Interviewer: The target is a putative bacterial gamma-glutamylcyclotransferase, with this sequence: MADIFTYGSLMYTPVWNTVASGGYKKSFATLENYVRRAVINQEYPVVLPQKNSVGVKGVVYFAVNQTDIRRLDEFEGIYYIRKREPVILENMKTIHAEVYILNDIYSAIASDEEWDQSHFEKSGITIFLTNYNGFSR

The starting binder is a nanobody: QVQLVESGGGLVQAGDSLRLSCAASGRTSDLRSMGWFRQAPGKERERVASISSSDGSTDYADSVKGRFTISRDNAKRTLYLQMNTLKPEDTAVYYCAALTFDLRLYWGQGTQVTVSS

The two are predicted to dock like this:
């Protein structure tokens, strides 16, 4: 089992449910020393190391089972590496959660622009779910 | 944008007391939580104490319970840490931190506390 920090599409229940089958408690958290960037021509983001940032807003899913972790690894694919990082909970406690970080080999997919979370909430979720559905496993 | 400036650090002897202050400026109405963290040389930063903006509830690391007290003066926009019965193991740089409702995390530059035996 592991705590999983999400910062993009997986923060949203409709997206999470296409990948994971277990029910998990969740909480807001901040990931330090990273910035979130849009992926070129995609509706989802990556995070890149950046020291002394204000942090990346996200959602931690607690105690995710190994079956669902394998599904998440497959969903994220080769552009990401899952890495254990400290995150700050809303009550200022630090926990260590696993985060999907951009694999350096594929750094070219990241744009210089911040990911537009408001756009994703308004219309990007629908576009994303049209292109990715959980029926493919 | 929130700016945090700590003060009140210094060199003291074991058993002494010290009060740290953290002046907050900028958009301080958006703060969800504030806290004190510390980092000793060669160690990871650890949370010392935190206080919620909503109900004033506090939480402390086990190592400081009963000795340290976090408090806030909203009129002065100042966070305090009262440190009593200081021990050499309390020696660290102490950082003020603030977490906004949109989950941005801001840090002060830190103030050194050194406790000699």
């Amino acid at each position: 089992m592991a705590d999983i920090f999400t910062y993009g599409s997986l923060m949203y229940t409709p997206v999470w449910n296409t990948v994971a089958s277990g029910g998990y408690k969740k909480s807001f958290a901040t990931l330090e020393n990273y910035v979130r960037r849009a992926v070129i021509n995609q509706e989802y983001p990556v995070v890149l190391p950046q020291k002394n940032s204000v942090g990346v807003k996200g959602v931690v899913y607690f105690a995710v089972n190994q079956t669902d972790i394998r599904r998440l690894d497959e969903f994220e694919g080769i552009y990401y590496i899952r890495k254990r990082e400290p995150v700050i909970l809303e009550n200022m406690k630090t926990i260590h959660a696993e985060v999907y970080i951009l694999n350096d080999i594929y750094s070219a997919i990241a744009s210089d622009e911040e990911w537009d979370q408001s756009h994703f909430e308004k219309s990007g979720i629908t576009i994303f779910l049209t292109n990715y559905n959980g029926f493919s496993r | 944008q929130v700016q945090l400036v700590e003060s009140g650090g210094g060199l003291v002897q074991a058993g002494d007391s010290l009060r740290l202050s953290c002046a907050a400026s900028g958009r301080t109405s958006d703060l969800r939580s504030m806290g004190w963290f510390r980092q000793a040389p060669g160690k990871e930063r650890e949370r010392v104490a935190s206080i919620s903006s909503s109900d004033g509830s506090t939480d402390y690391a086990d190592s400081v319970k009963g000795r340290f007290t976090i408090s806030r003066d909203n009129a002065k926009r100042t966070l305090y840490l009262q440190m009593n019965t200081l021990k050499p193991e309390d020696t660290a740089v102490y950082y003020c931190a603030a977490l906004t409702f949109d989950l941005r995390l801001y840090w002060g530059q830190g103030t050194q506390v050194t406790v000699s035996s």

Where do they meet?

Designer: On a patch of target strands and loops. Every structure and outcome here is computed, and none is measured in an assay. Numbering runs sequentially along each chain, without an antibody scheme.

The binder's S33, F37, R47, S50 and L99 gather around target M92, while its R32 forms a salt bridge with target E90. The binder's CDR3 loop also lies against target F28, T30, V54, K57 and I88, and its framework residues R45 and W107 meet target E32. Each mutant is compared with the reference, the best design so far.

Interviewer: Is S to L at binder position 50 expected to increase affinity?

Designer: No, a large decrease is expected. In CDR2, S50 hydrogen-bonds to the backbone of target N91 and rests against target M92. The mutant has no reliable docked structure, but leucine lacks the hydroxyl and needs more room, and either could matter.

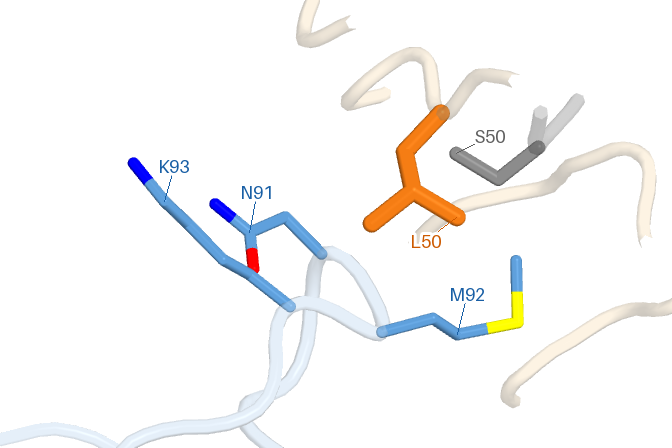
S to L at position 50 near target N91, M92 and K93, with the old side chain gray, the new one orange and the target's residues blue. Only one of the repeated predictions is pictured each time, with dashes for its possible hydrogen bonds; the discussion ignores those that don't recur across predictions.

Interviewer: How would you categorise L to I at position 99 together with R to L at 104?

Designer: As strongly affinity-reducing in the prediction. Both sit in CDR3, where L99 touches target E90 and M92, and R104 touches target V54. Isoleucine branches closer to the backbone and may fit poorly, but the complex is too uncertain to read, and the two effects can't be separated.

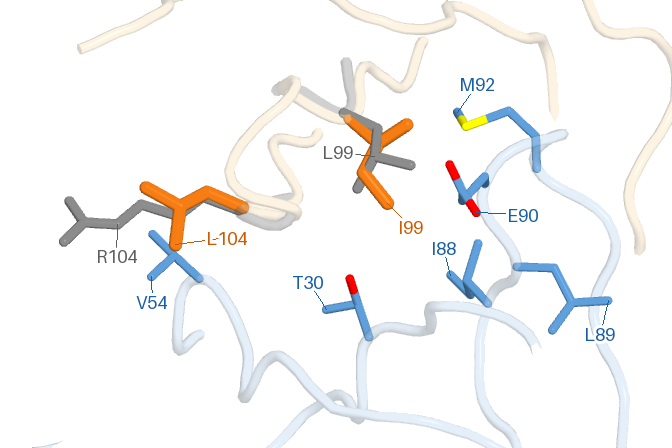
L to I at 99 and R to L at 104, with target V54, E90 and M92.

Interviewer: Is a mutant with L to A at 99 and Y to F at 106 worse at binding than the reference?

Designer: Yes, it is predicted to be far worse, with no dependable placement. Alanine removes most of the side chain that meets target E90 and M92. Phenylalanine removes the hydroxyl from Y106, a CDR3 residue against target V54. Either might be responsible.

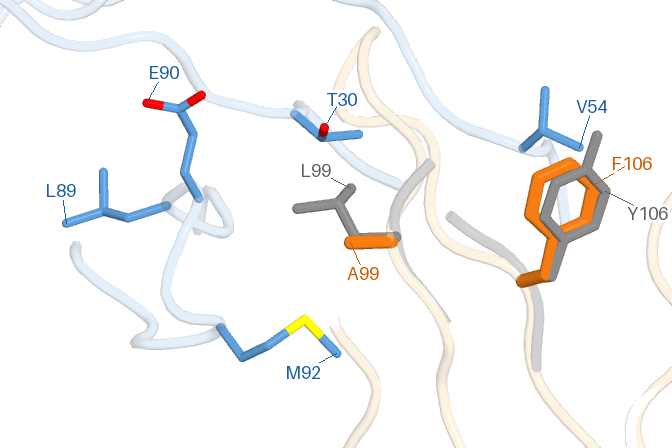
L to A at 99 and Y to F at 106, overlaid on the reference pose near target V54, E90 and M92.

Interviewer: Tell me what A to F at 97 does to affinity.

Designer: It lowers predicted affinity sharply. A97, at the base of CDR3, only grazes target M92. No convincing complex emerges, and I infer that a ring crowds either the methionine or the binder's own residues.

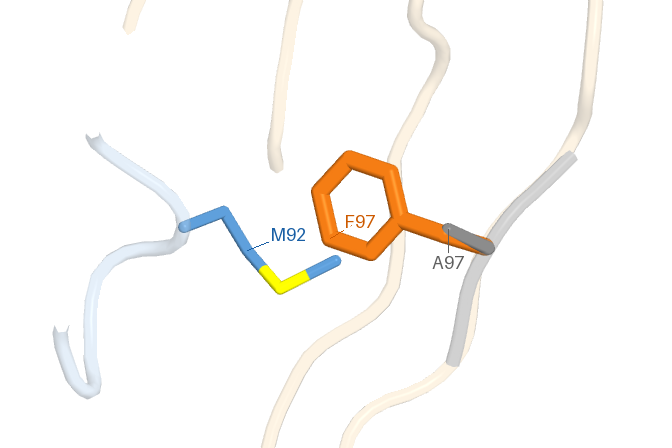
A to F at 97, overlaid on the reference pose beside target M92.

Interviewer: If D to N at 59 were the only difference from the reference, would binding remain the same?

Designer: No, it is predicted to increase, and this mutant becomes the reference. In CDR2, D59 brushes target K93, whereas N59 brushes target N91. The clearer change is that the binder's R47 gains a hydrogen bond to the backbone of target N91. Removing a negative charge may free that arginine to turn toward the target.

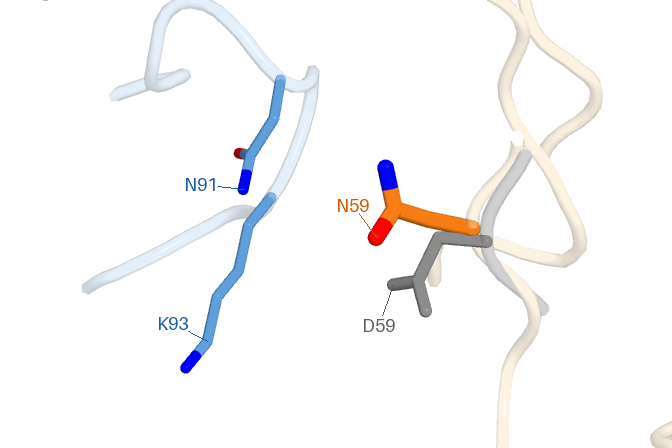
D to N at 59, with target N91 and K93.

Interviewer: With N59 in place, should R to Y at 32 plus L to G at 105 increase affinity?

Designer: No, a steep fall is expected, and the docking becomes uncertain. Tyrosine can't replace the salt bridge from R32, in CDR1, to target E90. In CDR3, L105 lies against target E32 and I88 and makes a backbone hydrogen bond with target V54. Glycine removes that side chain and may loosen the loop. The loss could come from either mutation.

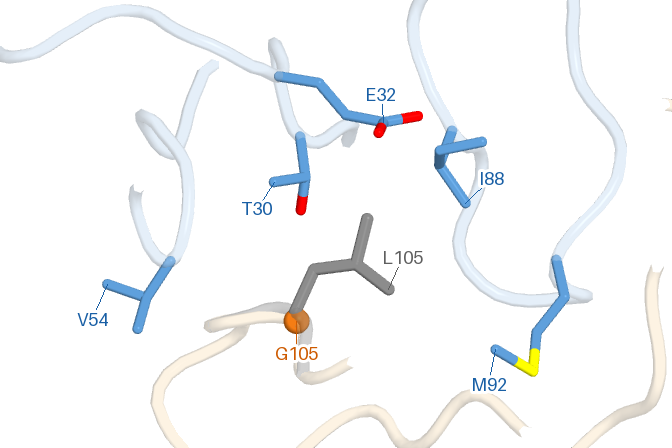
L to G at 105, overlaid on the reference pose near target E32, V54 and I88.

Interviewer: Is S to K at 33 affinity-enhancing, reducing or neutral?

Designer: Reducing, by a wide predicted margin. S33, in CDR1, hydrogen-bonds to the backbone of target E90 and touches target M92. A lysine might seem to suit a nearby glutamate, but it is probably too long to take over this close backbone contact. The model finds no trustworthy arrangement.

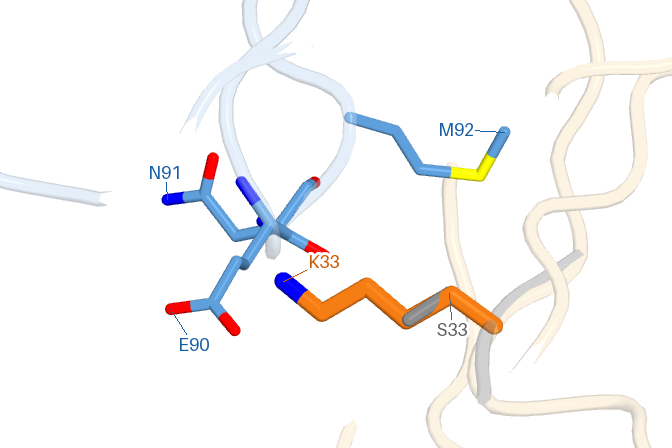
S to K at 33, overlaid on the reference pose with target E90, N91 and M92.

Interviewer: Does S to F at 33 with R to K at 104 bind worse than the reference?

Designer: Yes, much worse in the prediction, again without a settled pose. Lysine keeps the positive charge beside target V54, while phenylalanine adds bulk and can't make the serine's hydrogen bond. Given the previous mutant, I suspect position 33, though this pair doesn't isolate it.

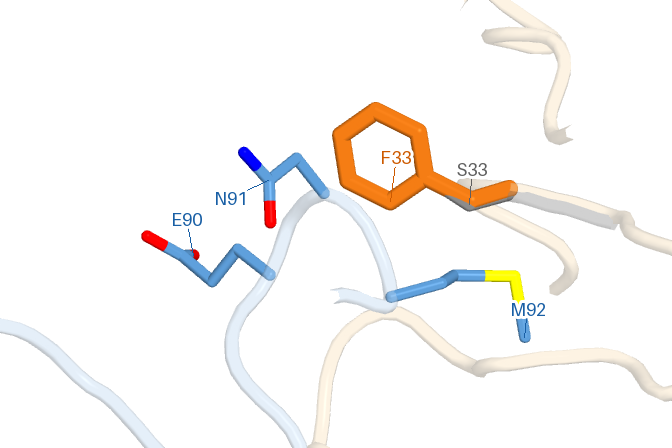
S to F at 33, overlaid on the reference pose beside target E90, N91 and M92.

Interviewer: What do S to T at 50 and A to V at 98 do to affinity?

Designer: Together they lower the computed affinity greatly, leaving the binder's placement unclear. Threonine keeps a hydroxyl that could reach target N91, but adds a methyl group. Valine enlarges A98, a CDR3 residue in faint contact with target M92. Crowding at either position is plausible.

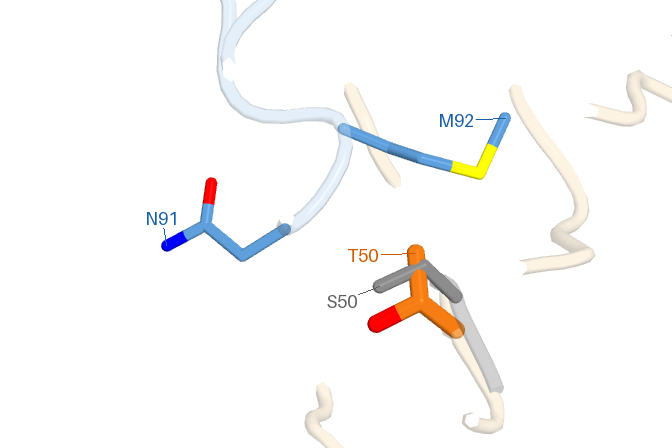
S to T at 50, with target N91 and M92.

Interviewer: With S to V at 50 as the only difference, would binding stay the same?

Designer: No, it is predicted to drop a long way, with no credible complex. Valine is smaller than leucine, but it also can't hydrogen-bond to target N91. All the replacements tried here are larger than serine, so I infer that space matters, perhaps along with the hydroxyl.

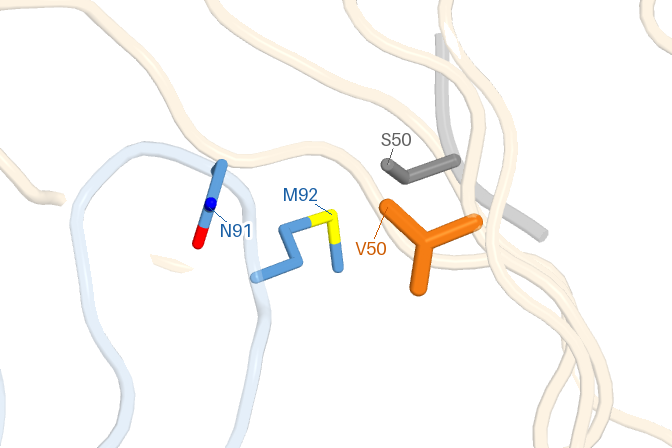
S to V at 50, beside target N91 and M92.

Interviewer: Do you expect M to W at 34 with L to F at 99 to increase affinity?

Designer: No, I expect a large decrease. M34, in CDR1, hardly reaches target M92, and L99 in this reference rests on target E90. That position 34 usually points into a nanobody's core suggests tryptophan could disturb the fold, and phenylalanine could crowd the interface. The predicted complex is too doubtful to decide.

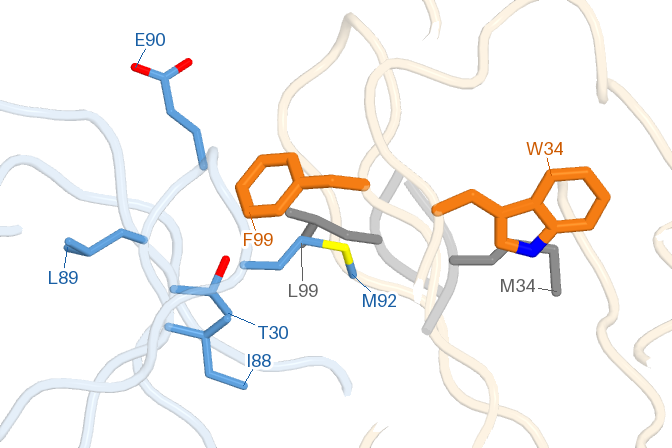
M to W at 34 and L to F at 99, with target I88, E90 and M92.

Interviewer: Which category fits R to G at 104?

Designer: Affinity-reducing, with a clear but less severe predicted loss. Arginine lies against target V54, while glycine scarcely touches it. The lost contact, or a more flexible CDR3, could explain that.

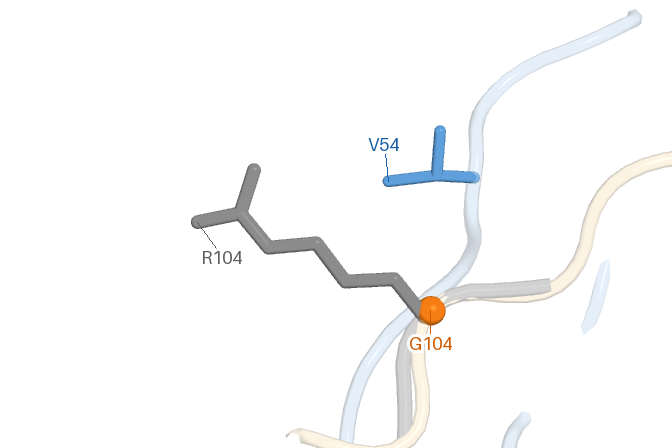
R to G at 104, next to target V54.

Interviewer: Is the mutant with R to H at 32 a worse binder?

Designer: Yes, it is modelled as far worse and can't be placed with confidence. Histidine is shorter and mostly uncharged at neutral pH, so it probably can't maintain the salt bridge to target E90. Here position 32 changes alone, which strengthens the case for arginine.

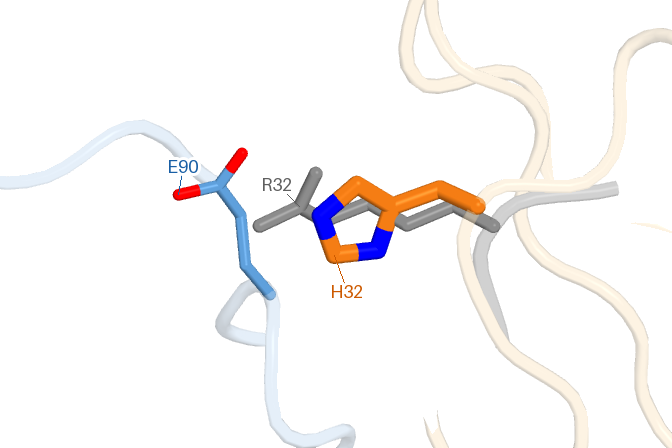
R to H at 32, next to target E90.

Interviewer: Tell me the effect of A to F at 97 combined with L to I at 99.

Designer: It lowers predicted affinity heavily, and no clear binding mode appears. Phenylalanine at 97, near target M92, already gives a large predicted loss alone. We therefore learn little about isoleucine against target E90, except that it offers no rescue.

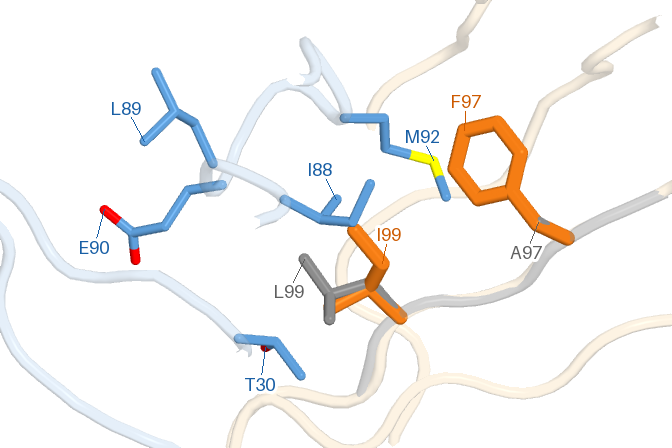
A to F at 97 and L to I at 99, overlaid on the reference pose near target E90 and M92.

Interviewer: If only L to W at 103 changed, would binding remain the same?

Designer: No, it is predicted to increase, making this the new reference. In CDR3, L103 contacts target F28 and K57, and its backbone hydrogen-bonds to target T30. Tryptophan keeps all of that and also reaches target A29 and E90. Its broad ring seems to cover this strand surface more fully.

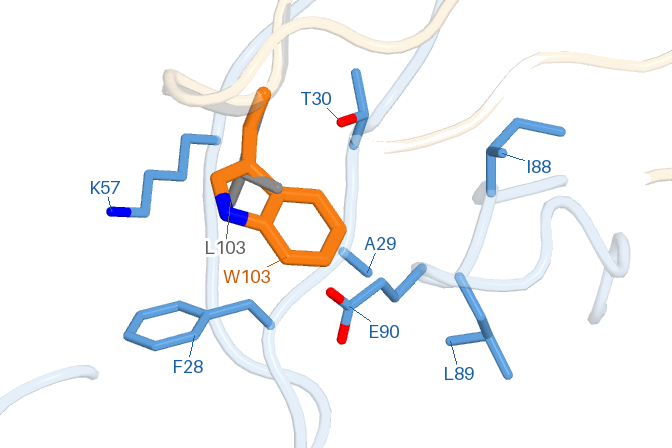
L to W at 103, with target F28, A29, T30, K57 and E90.

Interviewer: On top of W103, is F to L at 101 with R to S at 104 expected to increase affinity?

Designer: Yes, an increase is expected, and both are carried into the reference. Neither residue at 101, in CDR3, holds a lasting contact with the target, and serine at 104 touches target V54 as arginine does. The contacts don't explain the gain, and neither mutation can be credited alone.

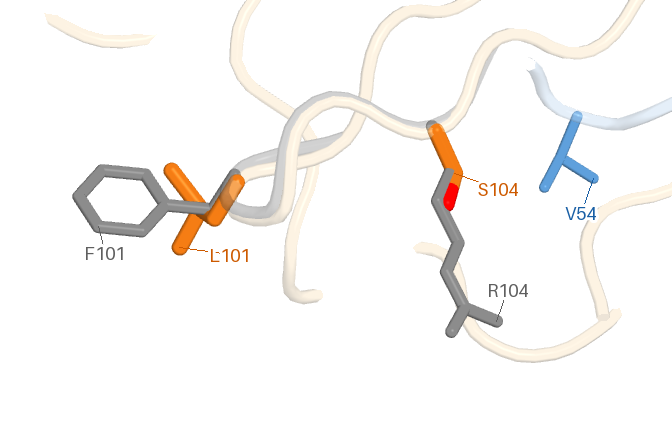
F to L at 101 and R to S at 104, with target V54.

Interviewer: How do you categorise W to F at 103?

Designer: As affinity-reducing in the prediction, so tryptophan stays. Phenylalanine touches the same target residues, F28, A29, K57 and E90, and keeps the backbone bond to target T30. The partners alone don't account for the loss, though a smaller ring may cover them less completely.

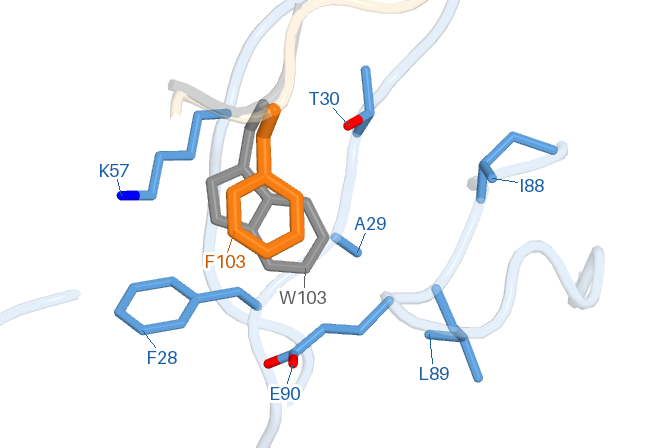
W to F at 103, with target F28, A29, T30, K57 and E90.

Interviewer: Which design is best overall?

Designer: The one carrying N59, L101, W103 and S104. It is predicted to bind far better than the start, with a confidently modelled interface that also includes a hydrogen bond from binder E44 to target H96. Its sequence is: QVQLVESGGGLVQAGDSLRLSCAASGRTSDLRSMGWFRQAPGKERERVASISSSDGSTNYADSVKGRFTISRDNAKRTLYLQMNTLKPEDTAVYYCAALTLDWSLYWGQGTQVTVSS

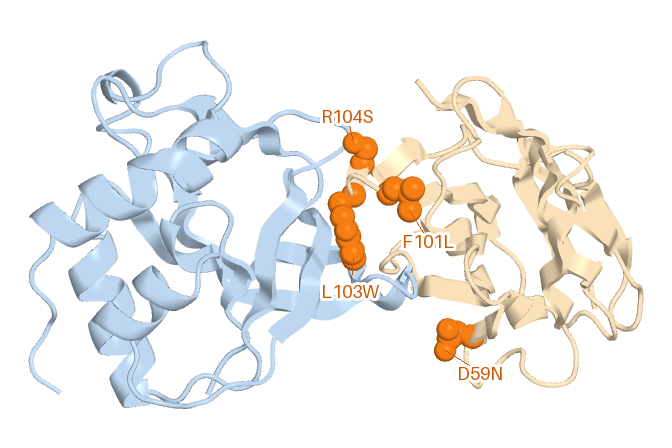
The whole final complex, with the target pale blue, the binder pale orange and the side chains that differ from the start as orange spheres.

Interviewer: What does this target want from a binder?

Designer: The predictions favor a close fit around target E90, N91 and M92. On the binder, that means arginine at 32 for the salt bridge, small serines at 33 and 50 for hydrogen bonds to the target's backbone, and alanine at 97. Asparagine is preferred to aspartate at 59, apparently helping R47 reach target N91.

The surface around target F28 and K57 favors a large aromatic at binder position 103, with tryptophan ahead of leucine and phenylalanine. Near target V54, position 104 needs no positive charge, since serine serves there alongside L101. Leucines at 99 and 105 are worth keeping, although they are only changed in pairs with other mutations. The framework contacts of R45 and W107 with target E32 persist but are untested.

The predictions argue against added bulk around target M92, giving up the salt bridge to target E90, and glycine at binder position 104.